# Antibody Fv variants against dihydroneopterin aldolase

Target, dihydroneopterin aldolase from unclassified Sorangiineae: MDERTTLADARQRLRHVFIRDLMVPCFIGVPAPEREQAQRLRINLDLAVREEPGPLADELHSVVDYEKIVKKTRACVRNAHVKLLETLAEQIMAICLEDARVHLARVRLEKLDVFPDSTAGIEIERHGAALGTPDLQRRAEPG

Starting Fv, with VH and VL each numbered sequentially: VH: DVQLQESGPGLVKPSQSLSLTCTVTGYSFSVVYAWNWIRQFPGNELEWMGYITADGITFYNPSLKSRISITRDTSKNQFFLQLNPVTTEDTATYYCARSLLALPHFEYWGQGTLVTVSA VL: DIKMTQSPSLMSASPGEKVTMTCSASSSIEDIYWYQQKPRSSPKPWIYLTDDLSSGVPARFSGSGSGTSYSLTISSMEAEDAATYYCQQGERFPVTFGAGTKLEIK

All structures and binding changes here are computed predictions, not measurements.

## 1. VH L103P and VL D52S

With VH L103P and VL D52S, predicted binding weakens sharply. In the parent, here the starting design, L103 in CDR-H3 lies against target K72, A75 and C76, while D52 in CDR-L2 forms a salt bridge with target K71. The variant yields no reliable model of the complex, so its contacts are unknown. Proline shortens the hydrophobic side chain and constrains the loop, and serine removes a charge, but the pair does not show which matters more. Neither is kept.

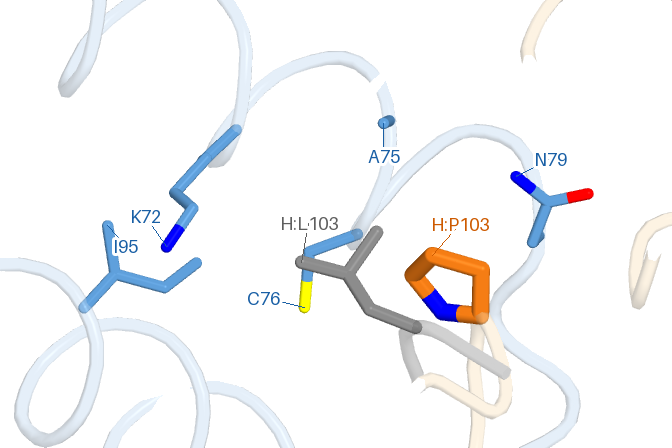
VH L103P near target K72, A75 and C76, with the old side chain in gray, the new one in orange and target residues in blue. Each close-up shows one of several predicted models, with close polar atoms joined by dashes; a bond that most other predictions lack is treated as absent in the text.

## 2. VL D51P

After VL D51P, the binder is predicted to bind more loosely. D51 in CDR-L2 also pairs its charge with target K71, whereas proline only grazes that lysine. The effects reach the other chain: VH V32 and L101 lose their backbone hydrogen bonds to target Q91, and VH A102 stops packing against it. The salt bridge may help hold the whole Fv in register, although proline could also distort the loop. D51 stays.

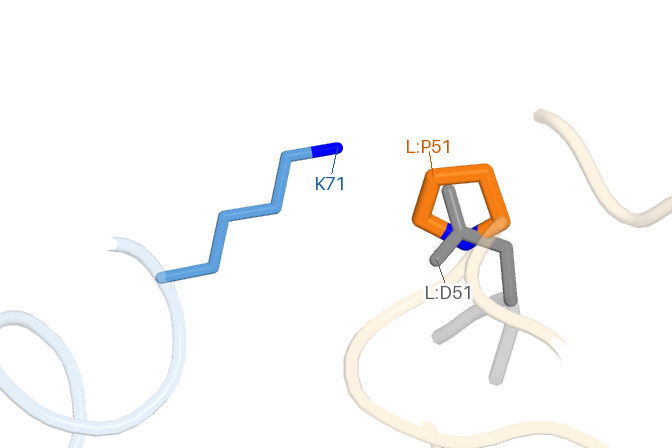
VL D51P beside target K71.

## 3. VH L103D

If VH L103D is engineered into this binder, the target is predicted to find it a much looser partner. The leucine's packing against target K72, A75 and C76 gives way to a complex that cannot be placed with confidence. A nearby lysine might seem to invite an acid, but alanine, cysteine and the hydrocarbon stem of lysine make a largely nonpolar surface. Burying a carboxylate there is probably costly. The parent keeps L103.

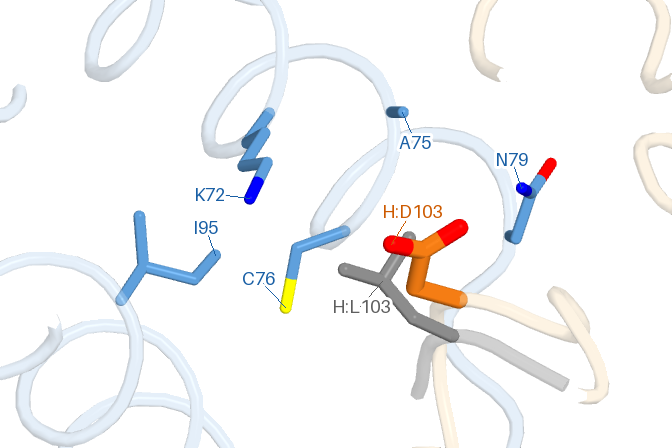
VH L103D with target K72, A75, C76, N79 and I95.

## 4. VH V32L and VH L100Y

What VH V32L and L100Y produce is far weaker predicted binding. In the parent, V32 in CDR-H1 touches target E90 and hydrogen-bonds to target Q91 through its backbone, while L100 in CDR-H3 rests on target I95. No dependable pose emerges for the variant. Both mutations add bulk against the same target helix, so crowding is plausible, though it cannot be pinned on either one. Both are dropped.

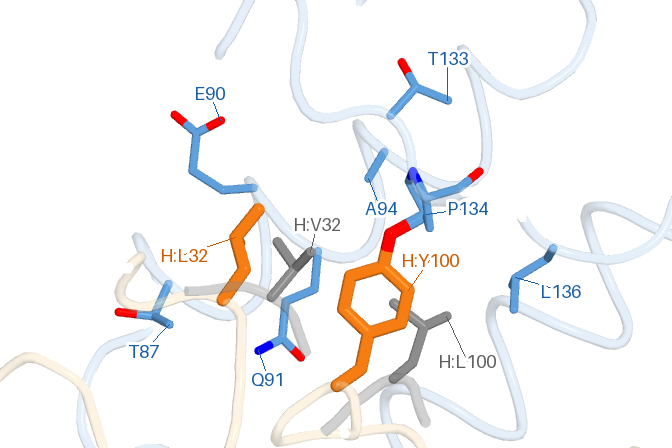
VH V32L and L100Y, with target residues including T87, E90, Q91 and A94.

## 5. VH V32A

With VH V32A, predicted binding improves. Alanine keeps the valine's contact with target E90 and packs against target Q91 in place of the backbone hydrogen bond. Its neighbors join in, VH V31 meeting target E90 and VH Y33 meeting target A94, although VH A102 loses its packing on Q91. The smaller side chain probably lets CDR-H1 settle closer to the helix, which would also fit the crowding suspected in variant 4. This variant becomes the parent.

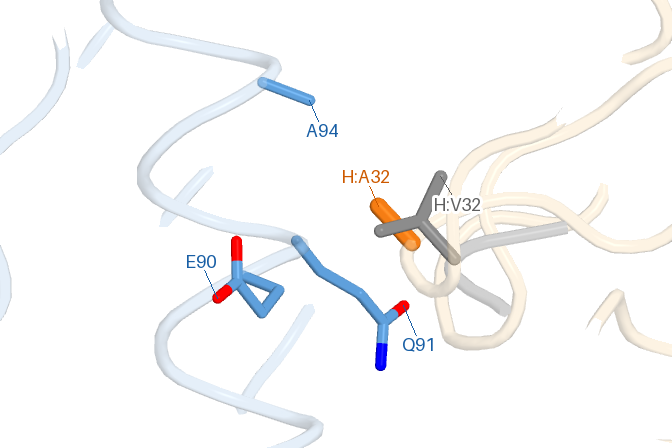
VH V32A with target E90, Q91 and A94.

## 6. VH Y27F

After VH Y27F, the binder is expected to bind as before. Neither the tyrosine nor the phenylalanine at this CDR-H1 position makes a consistent contact with the target. The mutation preserves the ring and removes only a hydroxyl, which appears to contribute little. The parent retains Y27.

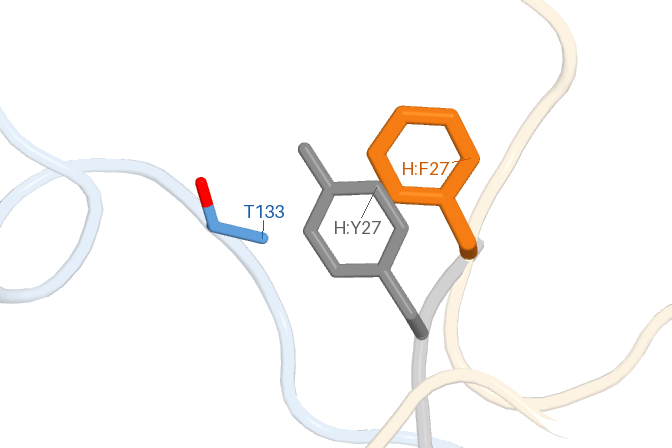
VH Y27F, shown with target T133.

## 7. VH S28A and VL G90R

If VH S28A and VL G90R are introduced, the target is expected to find the binder a far looser partner. S28 in CDR-H1 touches target Q137, a contact alanine gives up. G90 in CDR-L3 has no stable contact in this parent, and arginine merely brushes target N79 and H81.

VL E91 gains a salt bridge to target R78, but CDR-H3 suffers: VH A102 loses its backbone hydrogen bond to target N79, and VH L103 comes off target A75 and C76. A long side chain in place of glycine may push these surfaces apart, though its effect is not separated from that of S28A. Neither is carried forward.

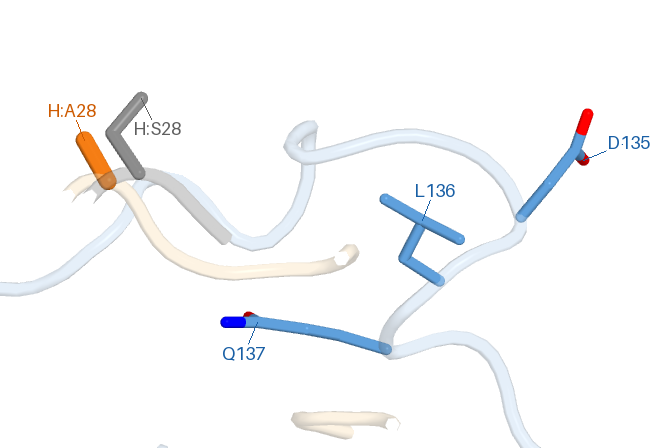
VH S28A near target D135, L136 and Q137.

## 8. VL L49D and VL E91Y

What VL L49D and E91Y produce is much weaker modelled binding. L49 in CDR-L2 lies across target K71, K72 and A75, with a backbone hydrogen bond to K71. Aspartate exchanges all this for a salt bridge to K72. In CDR-L3, E91 only skims target R78, N79 and H81, while tyrosine leans on R78.

The Fv shifts on the target. Salt bridges form from VL D31 to target K71 and from VL D52 to target K68, and VH L101 packs against target Q91. Meanwhile VH A32, Y33 and L100 lose their packing on target E90, A94 and Q91, respectively. The new charge pairs apparently cannot make up for the lost fit, though either mutation could drive the shift. The parent is unchanged.

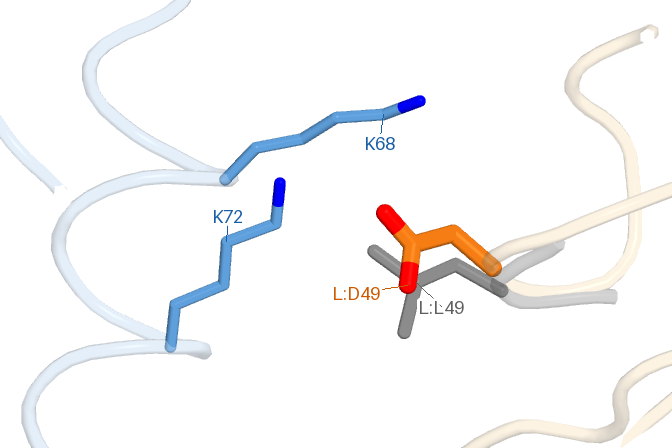
VL L49D with target K68 and K72, the old binder laid onto the new pose.

## 9. VH L101I and VL E30P

With VH L101I and VL E30P, predicted binding improves. Isoleucine in CDR-H3 keeps the backbone hydrogen bond to target Q91 but loses the leucine's contact with target V82. Proline in CDR-L1 packs against target R78, as the glutamate did. Elsewhere, VL E91 gains a salt bridge to R78 and VH L103 loses touch with target C76.

These contacts do not clearly explain the gain. The glutamate at position 30 was not forming a salt bridge, so proline may preserve its useful contact while stiffening the loop. Both mutations enter the parent.

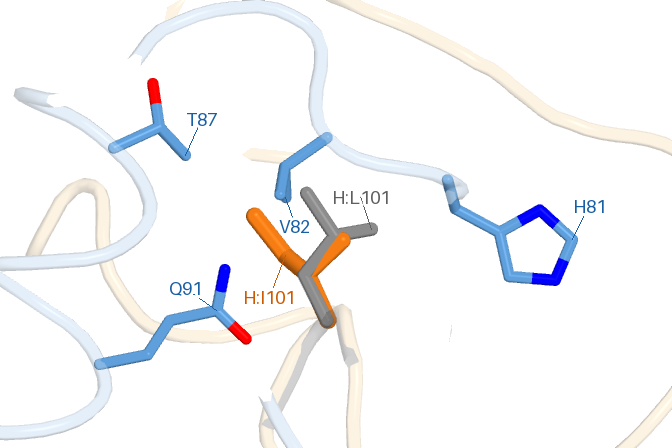
VH L101I with target H81, V82, T87 and Q91.

## 10. VL D52S and VL E91Q

After VL D52S and E91Q, the binder is predicted to bind tighter. Serine replaces the aspartate's packing and salt bridge at target K71 with a hydrogen bond. Glutamine gives up the salt bridge to target R78 and makes only glancing contact with target R78, N79 and H81.

The heavy chain adjusts: VH A32 forms a backbone hydrogen bond to target Q91, A102 packs against Q91 again, and P104 meets target H81. VH L100 loses its packing on Q91, and A102 its packing on N79. With VL D51 and D31 available to pair with K71 and R78, the extra acids may be dispensable, and removing them may let VH seat better. The credit belongs to the pair, which joins the parent. Since D52S is tolerated here, L103P is the likelier cause of the loss in variant 1.

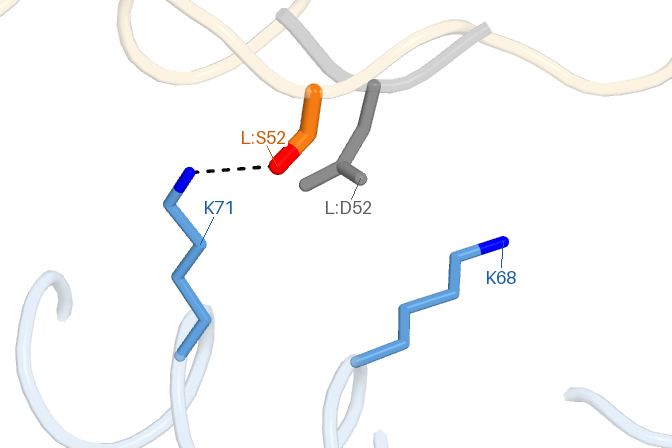
VL D52S with target K68 and K71.

## 11. VH F29I

If VH F29I is built into the binder, the target is predicted to find it an essentially unchanged partner. Neither side chain at this CDR-H1 position engages the target steadily. VH L100 and I101 gain packing on target Q91, while VH A32 loses its packing and hydrogen bond there and VH V31 leaves target E90. The gains in CDR-H3 seem to offset the losses in CDR-H1. F29 stays.

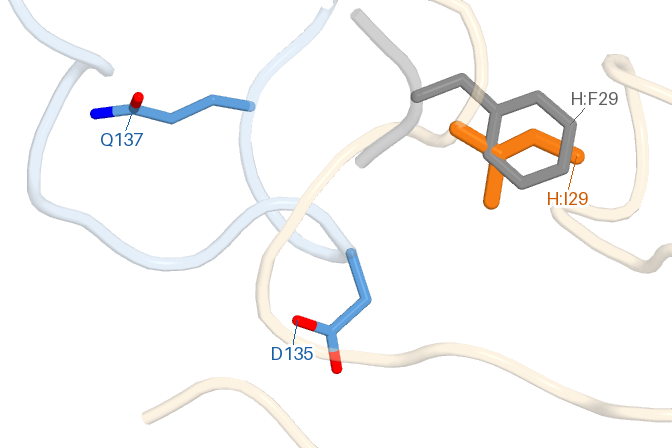
VH F29I, shown with target D135 and Q137.

## 12. VH F29W and VH V31N

What VH F29W and V31N produce is roughly unaltered predicted binding. Tryptophan, like phenylalanine, finds no lasting target contact. Asparagine gives up the valine's packing on target E90 and scarcely reaches target Q91. As in variant 11, the contact between V31 and E90 appears expendable. Neither mutation is adopted.

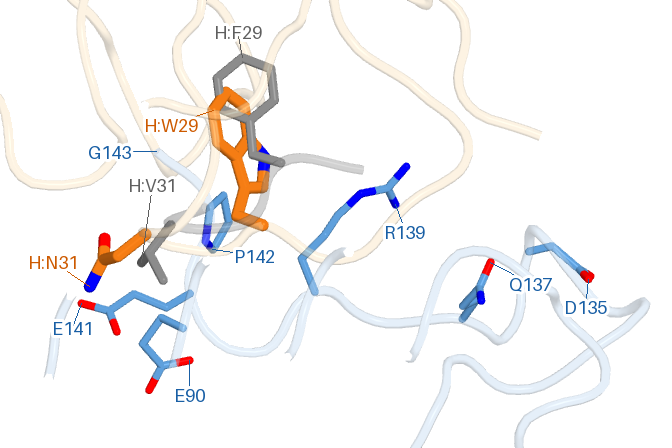
VH F29W and V31N, with target residues including E90, D135, Q137 and R139.

## 13. VH F29I and VH L103I

With VH F29I and L103I, predicted binding holds steady. Position 29 remains without a stable contact. I103 covers target K72 and A75, as the parent's leucine does, and also reaches target C76. The pose shifts, with the same exchange of contacts around target E90 and Q91 as in variant 11.

Because F29I alone is neutral, L103I appears roughly neutral too. Set against proline and aspartate, this suggests that position 103 needs a sizeable aliphatic side chain but tolerates different branching. The parent stands.

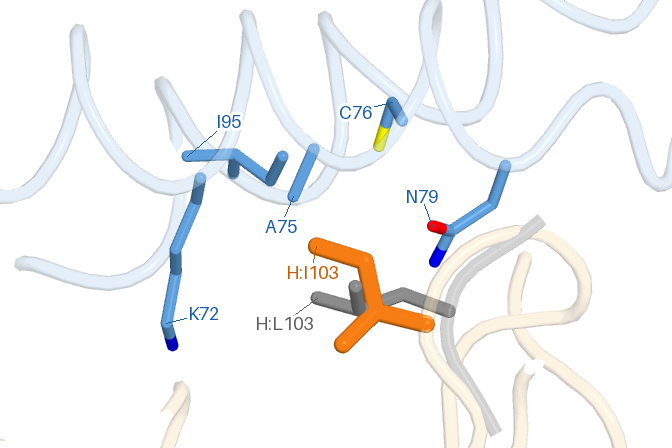
VH L103I with target K72, A75, C76, N79 and I95.

## 14. VH I101L

After VH I101L, the binder is expected to bind much as before. In the current parent, isoleucine contacts target V82 and hydrogen-bonds to target Q91 through its backbone, and leucine does the same. This reversal hints that VL E30P supplied the gain in variant 9, although the background has changed since then. I101 is retained.

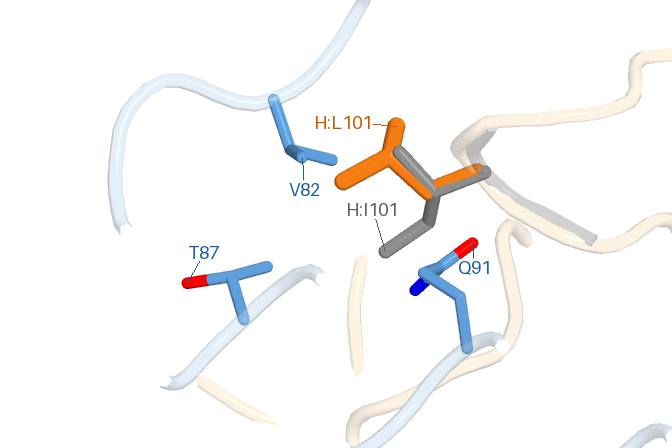
VH I101L with target V82, T87 and Q91.

## The best design and what the target favors

The best design is variant 10, carrying VH V32A and L101I with VL E30P, D52S and E91Q. Its modelled interface is confident, and it is predicted to bind far better than the starting Fv.

Final sequence: VH: DVQLQESGPGLVKPSQSLSLTCTVTGYSFSVAYAWNWIRQFPGNELEWMGYITADGITFYNPSLKSRISITRDTSKNQFFLQLNPVTTEDTATYYCARSLIALPHFEYWGQGTLVTVSA VL: DIKMTQSPSLMSASPGEKVTMTCSASSSIPDIYWYQQKPRSSPKPWIYLTDSLSSGVPARFSGSGSGTSYSLTISSMEAEDAATYYCQQGQRFPVTFGAGTKLEIK

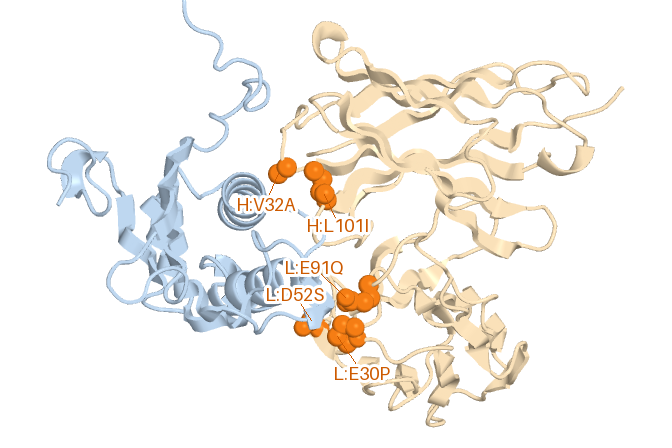
The final complex, with the target in pale blue, the binder in pale orange and side chains that differ from the start as orange spheres.

The predictions favor a close, largely nonpolar fit from VH. Leucine or isoleucine suits position 103, against target K72 and A75, and position 101, against target V82. Alanine is preferred at 32, beside target E90 and Q91. The backbones of VH 32, 101 and 102 hydrogen-bond to Q91, while L100 covers target I95 and P104 meets target H81. VH positions 27, 29 and 31 tolerate the substitutions tried, without benefit.

On VL, the models favor keeping L49 across target K71, K72 and A75, with D51 paired to K71. D31, never mutated, pairs with target R78, and P30 packs against that arginine. Neutral polar residues at 52 and 91 are favored together, so more acid is not automatically better on this basic surface.

The predictions argue against aspartate at VH 103 and proline at VL 51. Proline at VH 103, aspartate at VL 49, arginine at VL 90 and added bulk at VH 32 or 100 are also suspect, although each appears only alongside another mutation.